The target is an XRE family transcriptional regulator from Pseudomonadota, and the sequence used here may be just one domain of the protein.

Target sequence: MRIDARYLKQLRRYRGLSQERLSDGCIDAGHYVSLSSIKRAEAGKCILYRTAGNLARYFNISVESLMGKDD

The site combines a helical stretch near the target's N-terminus, including Tyr7, Gln10, Leu11, Tyr14 and Arg15, with loop and helix residues from Phe59 toward the C-terminus. The binder is a nanobody (VHH) of 126 residues that meets this surface with its three binding loops, CDR1, CDR2 and CDR3.

Starting binder: QVQLQESGGGLVQAGGSLTLSCAVSGLNSFILTLGWFRQAPGKEREFVAAINVLRGSTYYTDSVKGRFTISRDNAKNTVFLQMNSLKPEDTAVYYCAASSTGTISSMTKASAVDYWGQGTQVTVSS

The two are predicted to dock like this:
Amino acid sequence: MRIDARYLKQLRRYRGLSQERLSDGCIDAGHYVSLSSIKRAEAGKCILYRTAGNLARYFNISVESLMGKDD
Amino acid sequence: QVQLQESGGGLVQAGGSLTLSCAVSGLNSFILTLGWFRQAPGKEREFVAAINVLRGSTYYTDSVKGRFTISRDNAKNTVFLQMNSLKPEDTAVYYCAASSTGTISSMTKASAVDYWGQGTQVTVSS
């Protein structure tokens, strides 16, 4: 699936995180997301549905919001 | 650490306007939504309006659409609620609210709010 790459960058930068630290933070929180998946997502490439779900859980947002479907 | 302080409430005639302000201090990087709720006497606290702090997208309860506008200043330290065409049924204590949810539609539930202001009274007379 494809998520809103610009919004993911905003969410990450708002927390003051590098891509690597976001991956570490997701793993530490029990929501596995690899660094390569973050790099793919921010490059506008497709990622697994599970990966998008784990990102959404980490940021406390819906998967729909992460896809750019927020009102 | 997050502190919300409302101001701008008061007595106004029906059809009038008021602008509420909420001074936001101690905002942390987990807060994604700011908004306004209101509570009339004998009623539960109800959602009014919300704004996403990153996207700037807004959402309003149906009864205020077209009359109320939520906005944020450039320094991101103040949230406003512009209230136009006020009606007696808008009479309530208005609360500023902050939430870690990034989904504005989830903000419509008081249980999603992490931090509350102390409230400011708005009274609309006929």

Residues are numbered sequentially along each chain, without an antibody numbering scheme. All structures and effects on binding described here come from computation, and none has been measured. Each round changes the binder and compares the result with the parent, the best design up to that point.

## Round 1: V53A

The binder's Val53, in CDR2, rests against the target's Tyr14. What happens when V53A trims it to a methyl group?

The variant comes out behind in the prediction, so valine stays. Ala53 has no stable contact with the target, and the backbone hydrogen bond from the binder's Ser29 to the target's Arg15 also disappears. Alanine is probably too short to reach the aromatic ring that valine's branched side chain covers.

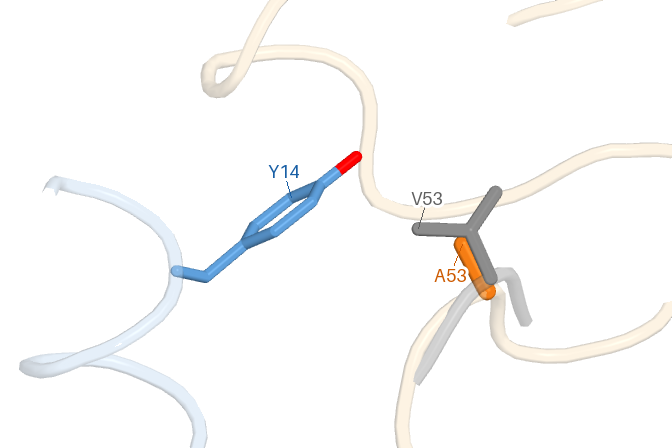
V53A is shown with the target's Tyr14, with the old side chain in gray, the new one in orange and target residues in blue. The close-ups each come from a single predicted structure, whose polar contacts are dashed; only those that persist from model to model count as bonds in the text.

## Round 2: Y59N

Tyr59 of the binder, also in CDR2, makes no lasting contact with the target. Does Y59N, which replaces its ring with a small amide, make a difference?

The prediction is about level, and the parent is kept. Asn59 does not engage the target either, which suggests that this position contributes little to the interface.

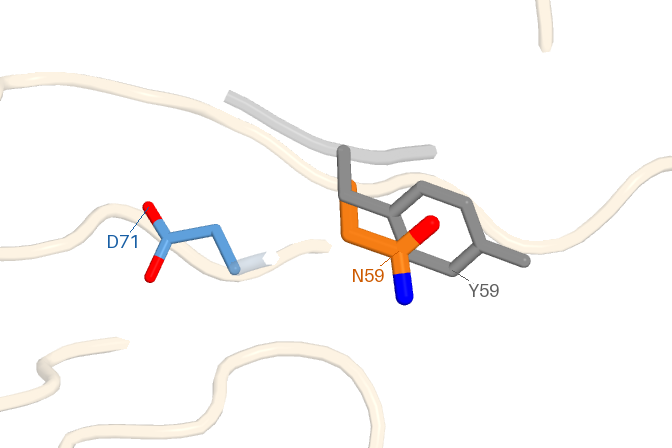
A close-up of Y59N includes the target's Asp71.

## Round 3: R55N

In CDR2, the binder's Arg55 forms a salt bridge with the target's Asp4, lies against Tyr7 and hydrogen-bonds to the backbone of Ser65. How does the shorter, neutral side chain of R55N fare?

The predicted effect is negative, and arginine is retained. The variant cannot be placed on the target with confidence, so its contacts are unknown. Asparagine can form hydrogen bonds, but it likely lacks the reach and charge needed to link these parts of the target.

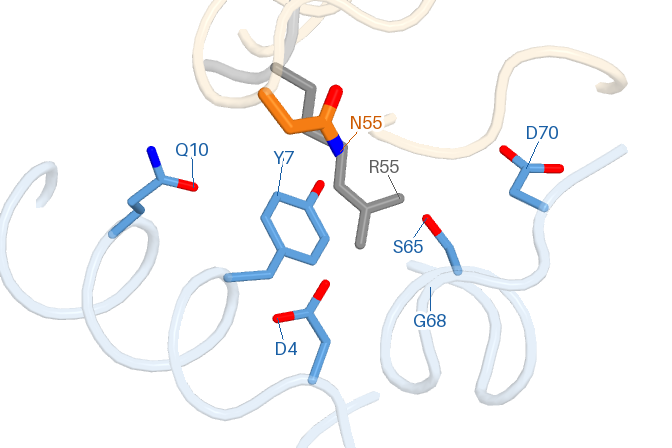
R55N appears among the target's Asp4, Tyr7, Gln10, Ser65, Gly68 and Asp70.

## Round 4: L54Y

The binder's Leu54, in CDR2, nestles among Tyr7, Gln10, Leu11 and Tyr14 on the target's helix. What does L54Y do by putting a phenol ring there?

It falls far behind in the prediction and is dropped. No reliable model of the complex emerges. A plausible reading is that a long, rigid ring with a polar tip fits poorly where leucine's compact hydrocarbon sits.

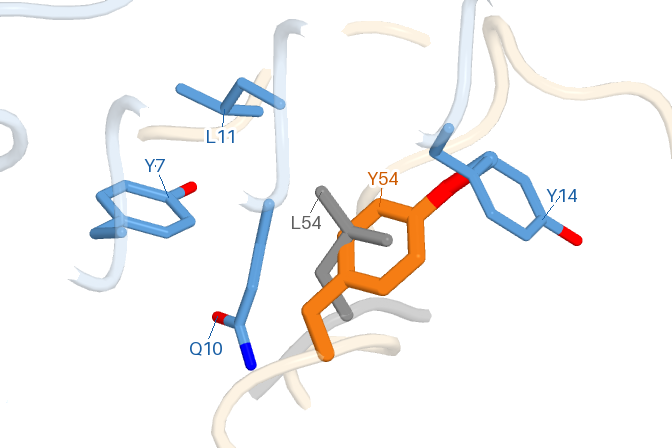
L54Y is drawn with the target's Tyr7, Gln10, Leu11 and Tyr14.

## Round 5: R55F

R55F puts an aromatic ring in place of the binder's Arg55, which touches the target's Asp4, Tyr7 and Ser65. Can a ring serve here?

The predicted effect is strongly negative, and the parent stands. The binder's placement is again uncertain. Phenylalanine might in principle stack on the target's Tyr7, but it offers neither a charge for Asp4 nor a side-chain donor for Ser65. Together with R55N, this points to a need for length and positive charge.

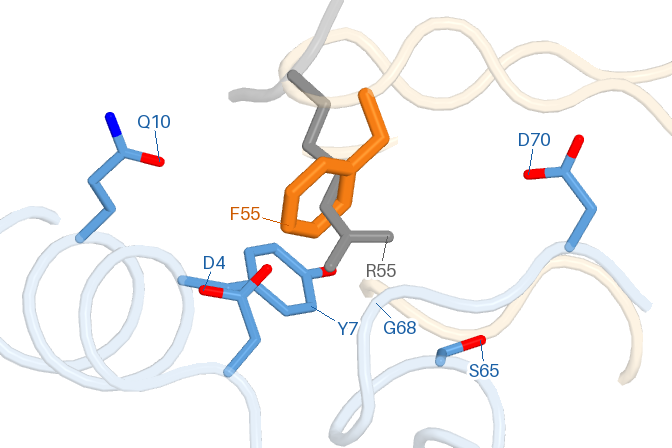
The view of R55F includes the target's Asp4, Tyr7, Gln10, Ser65, Gly68 and Asp70.

## Round 6: L54W

L54W offers more hydrophobic surface to the target's Tyr7, Gln10, Leu11 and Tyr14, the residues around the binder's Leu54. How does this patch respond to tryptophan?

The design comes out far behind in the prediction, so leucine remains. As with tyrosine, the modelling finds no trustworthy arrangement of the two proteins. The double ring is probably too bulky, and hydrophobic surface helps only if it fits.

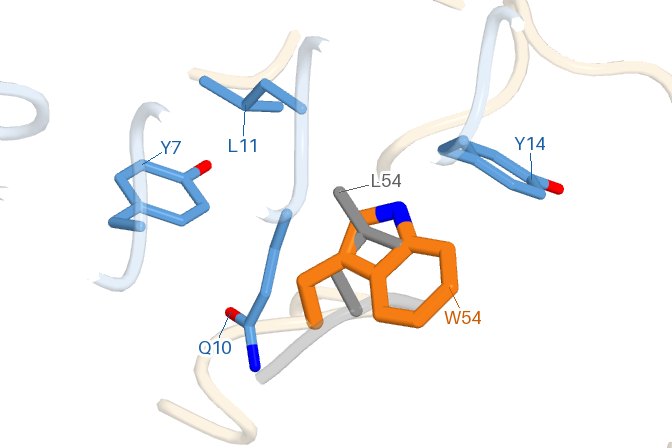
L54W is shown beside Tyr7, Gln10, Leu11 and Tyr14 of the target.

## Round 7: S29D

The binder's Ser29, in CDR1, leans on the target's Arg15 and makes a backbone hydrogen bond to it. What comes of S29D, which sets a negative charge beside that arginine?

The prediction puts it behind the parent, and it is set aside. Asp29 still touches the target's Arg15, but no salt bridge forms and the backbone hydrogen bond is gone. Opposite charges need suitable geometry to pair, and the larger side chain may instead disturb the loop's approach.

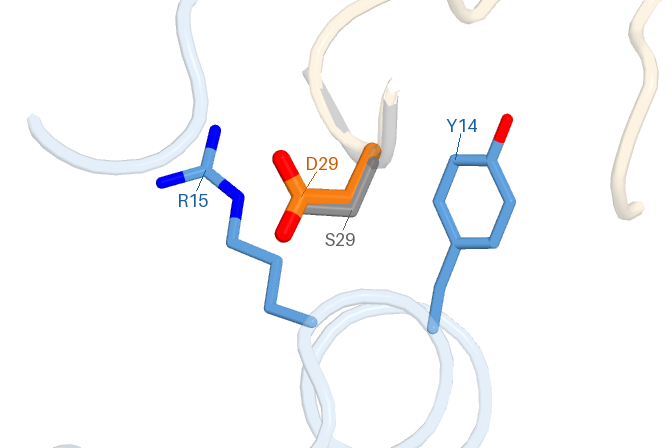
S29D is pictured with the target's Tyr14 and Arg15.

## Round 8: S29G

S29G removes the side chain from the binder's Ser29, which has both packing contact and a backbone hydrogen bond with the target's Arg15. How does glycine compare?

It comes out ahead in the prediction, and S29G joins the parent. Gly29 gives up the packing but keeps the hydrogen bond. Elsewhere, the binder's Arg55 now touches the target's Gly68, and the binder's Thr103 touches the target's Asp71. Glycine's small size and flexible backbone may let the whole binder settle more comfortably.

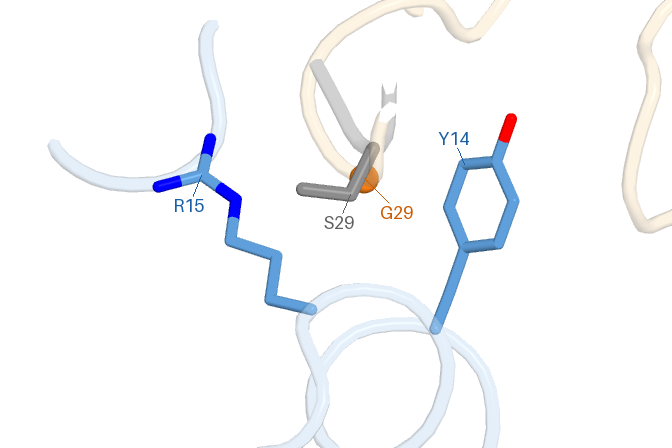
A close-up of S29G shows the target's Tyr14 and Arg15.

## Round 9: I104K

In CDR3, the binder's Ile104 only grazes Asp71, the last residue of the target sequence. What is the effect of a flexible, positive side chain, introduced by I104K?

The predicted effect is positive, and the parent now carries S29G/I104K. Lys104 lies against the target's Asp71 and makes a backbone hydrogen bond to it. The binder's Thr103 shifts from Asp71 to the target's Ile61 and Ser62, while the binder's Leu32 loses touch with the target's Leu11. Lysine plausibly suits this acidic tail better than isoleucine does, although no salt bridge appears.

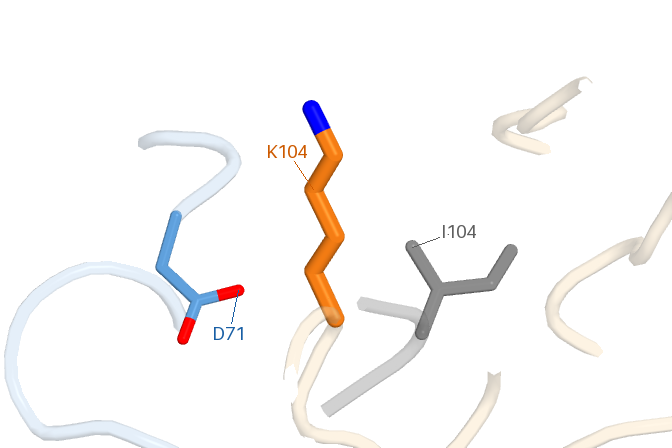
I104K is shown with the target's Asp71, with the old binder superimposed on the new pose.

## Round 10: T103K

The binder's Thr103 now sits against the target's Ile61 and Ser62. What follows when T103K places a second lysine in this stretch of CDR3?

This variant comes out ahead in the prediction, making S29G/T103K/I104K the parent. Lys103 lies along the target's Asn60 and Ile61. New hydrogen bonds join the binder's Thr101 to the target's Asn60, and the backbone of the binder's Leu54 to the target's Gln10. With no salt bridge seen, the benefit may come from lysine's long hydrocarbon stem and a better-seated loop.

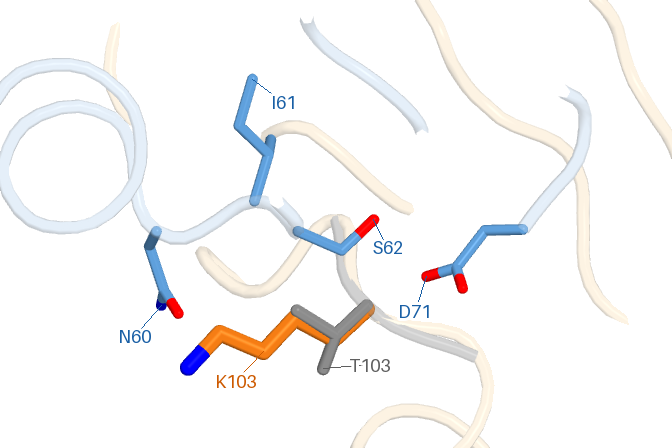
T103K appears with the target's Asn60, Ile61, Ser62 and Asp71.

## Round 11: T101R

The binder's Thr101 hydrogen-bonds to the target's Asn60. How does T101R, a further positive charge in CDR3, perform?

The predicted effect is large and negative, so threonine stays. Arg101 hardly reaches the target's Asn60, and the binder's Ser100 loses its hydrogen bonds to that residue. The bond between the binder's Leu54 and the target's Gln10 also goes, although the binder's Lys103 picks up contact with the target's Ser62. Arginine likely cannot reproduce the close fit of a short hydroxyl-bearing side chain.

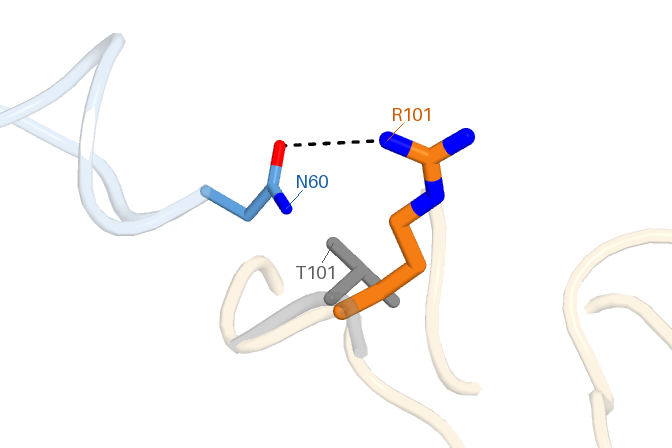
T101R is drawn next to the target's Asn60.

## Round 12: T101P

T101P swaps the binder's Thr101, a hydrogen-bond partner of the target's Asn60, for a residue that stiffens the backbone. What does that do to the interface?

The variant lands far behind in the prediction and is discarded. Pro101 only brushes the target's Asn60. Once more, the binder's Ser100 loses its bonds to Asn60, and its Leu54 loses the bond to the target's Gln10. Since two very different replacements cause the same losses, threonine's hydroxyl and shape probably help organize the loop.

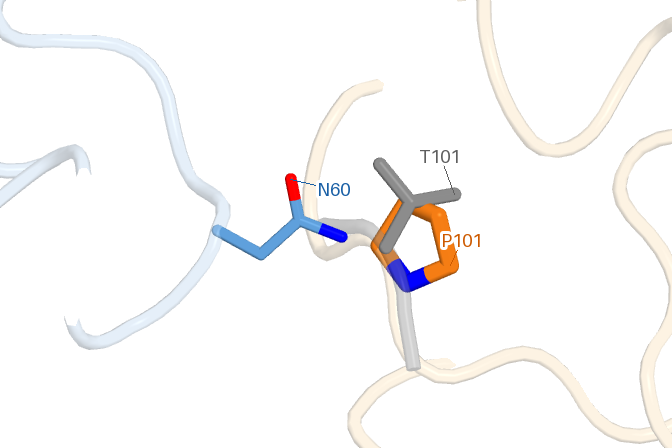
The view of T101P includes the target's Asn60.

## Round 13: K103P

The binder's Lys103 runs alongside the target's Asn60 and Ile61. How does proline fare at this point in the loop, in K103P?

The prediction leaves it far behind, and lysine is kept. Pro103 contacts the target's Asp71 instead, and the binder's Ser100 and Thr101 both lose their hydrogen bonds to the target's Asn60. A new bond from the binder's Asn52 to the target's Tyr7 does not compensate. Proline may bend CDR3 away from the path that threonine and lysine both allow.

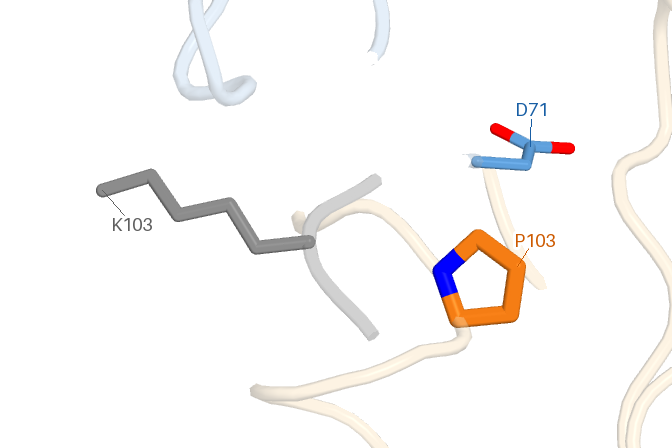
K103P is shown with the target's Asp71, with the old binder overlaid on the new pose.

## Round 14: G29Y

In the current parent, the binder's Gly29 makes only glancing contact with the target's Tyr14 and Arg15. What happens if G29Y adds a large ring there?

The predicted effect is sharply negative, so glycine remains. Tyr29 does rest on the target's Arg15, but the neighbouring binder residue Asn28 loses its backbone hydrogen bond to the target's Tyr14. Across the variants at this position, backbone freedom appears to matter more than side-chain contact.

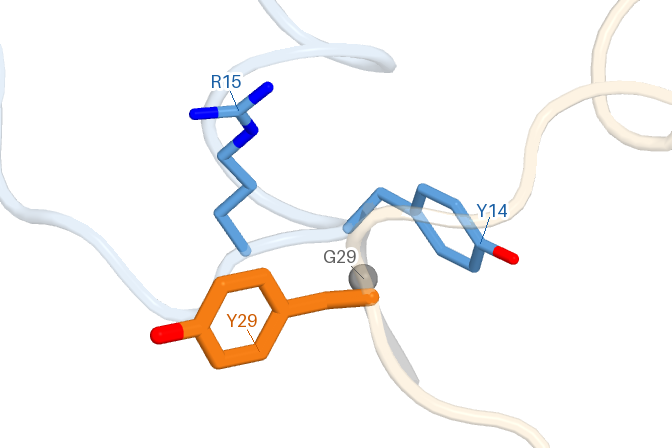
G29Y is pictured beside the target's Tyr14 and Arg15.

## Round 15: L54F

The binder's Leu54 contacts the target's Tyr7, Gln10, Leu11 and Tyr14, and now also bonds to Gln10 through its backbone. How does L54F, a ring without a polar group, compare?

It comes out behind in the prediction and is not adopted. Phe54 touches the same target residues but lacks the backbone bond. The binder's Val53 also leaves the target's Tyr14, and its Ser100 loses a hydrogen bond to the target's Asn60. This ring seems to fit only by displacing its surroundings, a milder setback than tyrosine or tryptophan produced in an earlier parent.

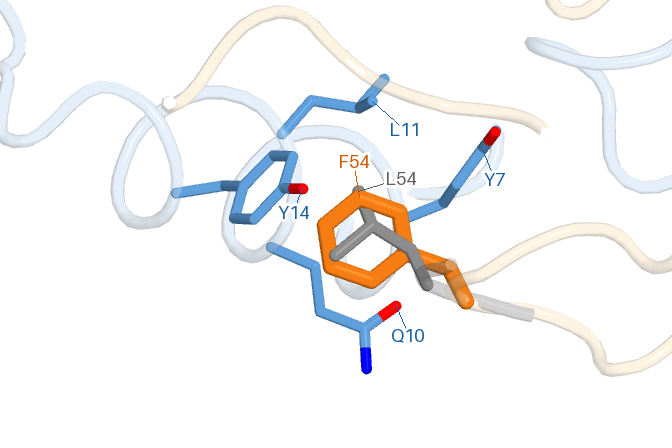
L54F appears among the target's Tyr7, Gln10, Leu11 and Tyr14.

## Round 16: L54S

L54S makes the binder's Leu54 small and polar where it faces the target's Tyr7, Gln10, Leu11 and Tyr14. What does less bulk do here?

The prediction places it far behind, and leucine is retained. Ser54 scarcely touches the target's Tyr7, Gln10 and Tyr14. The binder's Asn28 and Leu32 lose their contacts with Tyr14, and its Ser100 loses a hydrogen bond to the target's Asn60. Serine probably leaves the hydrophobic patch unfilled, loosening the other loops too.

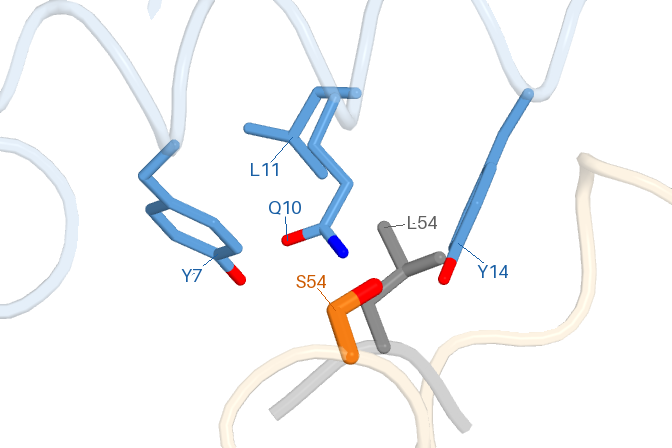
A close-up of L54S shows the target's Tyr7, Gln10, Leu11 and Tyr14.

## Round 17: S100Y

The binder's Ser100, in CDR3, hydrogen-bonds to the target's Asn60 through both backbone and side chain. Can S100Y, with its hydroxyl at the end of a ring, fill that role?

The predicted effect is negative, and the parent is unchanged. Tyr100 makes only faint contact with the target's Asn60, and the backbone bond from the binder's Leu54 to the target's Gln10 is lost. The ring likely carries the hydroxyl too far out and prevents a close approach.

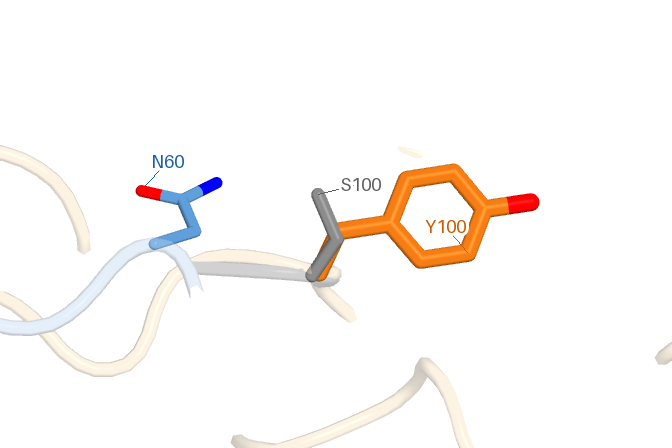
S100Y is drawn with the target's Asn60.

## What this target wants

The best design overall is S29G/T103K/I104K. It comes out far ahead of the starting binder in the prediction, and its interface is modelled with confidence.

Final binder: QVQLQESGGGLVQAGGSLTLSCAVSGLNGFILTLGWFRQAPGKEREFVAAINVLRGSTYYTDSVKGRFTISRDNAKNTVFLQMNSLKPEDTAVYYCAASSTGKKSSMTKASAVDYWGQGTQVTVSS

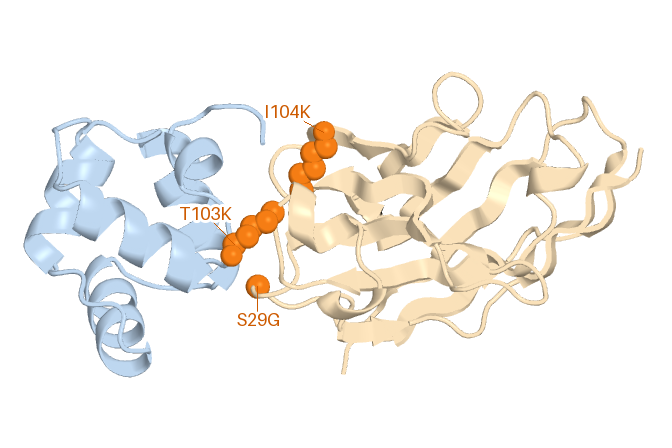
The whole final complex is shown with the target in pale blue, the binder in pale orange and the side chains that differ from the start as orange spheres.

On the target's N-terminal side, the predictions favor a closely fitted CDR2. The binder's Leu54 supplies a medium-sized aliphatic side chain for the target's Tyr7, Gln10, Leu11 and Tyr14, where aromatic rings and serine all fare worse. The binder's Val53 provides enough bulk to reach Tyr14, and its long, positive Arg55 links the target's Asp4, Tyr7, Ser65 and Gly68.

In CDR1, the predictions favor glycine at position 29 over serine, aspartate or tyrosine. Around it, the binder's Asn28 and Ile31 make backbone hydrogen bonds to the target's Tyr14, while its Leu32 rests on Tyr14 and its Phe30 on the target's Arg15. These neighbours were not varied, so their preferences are untested.

In CDR3, the predictions favor small hydroxyl-bearing residues at positions 100 and 101, which join the backbone of the binder's Gly102 in hydrogen-bonding to the target's Asn60. Lysine is preferred at binder position 103, along the target's Asn60 and Ile61, and at 104, beside its Asp71. The changes to avoid in this loop are bulky side chains at 100 or 101 and proline at 101 or 103, all of which disrupt the modelled hydrogen bonds around Asn60.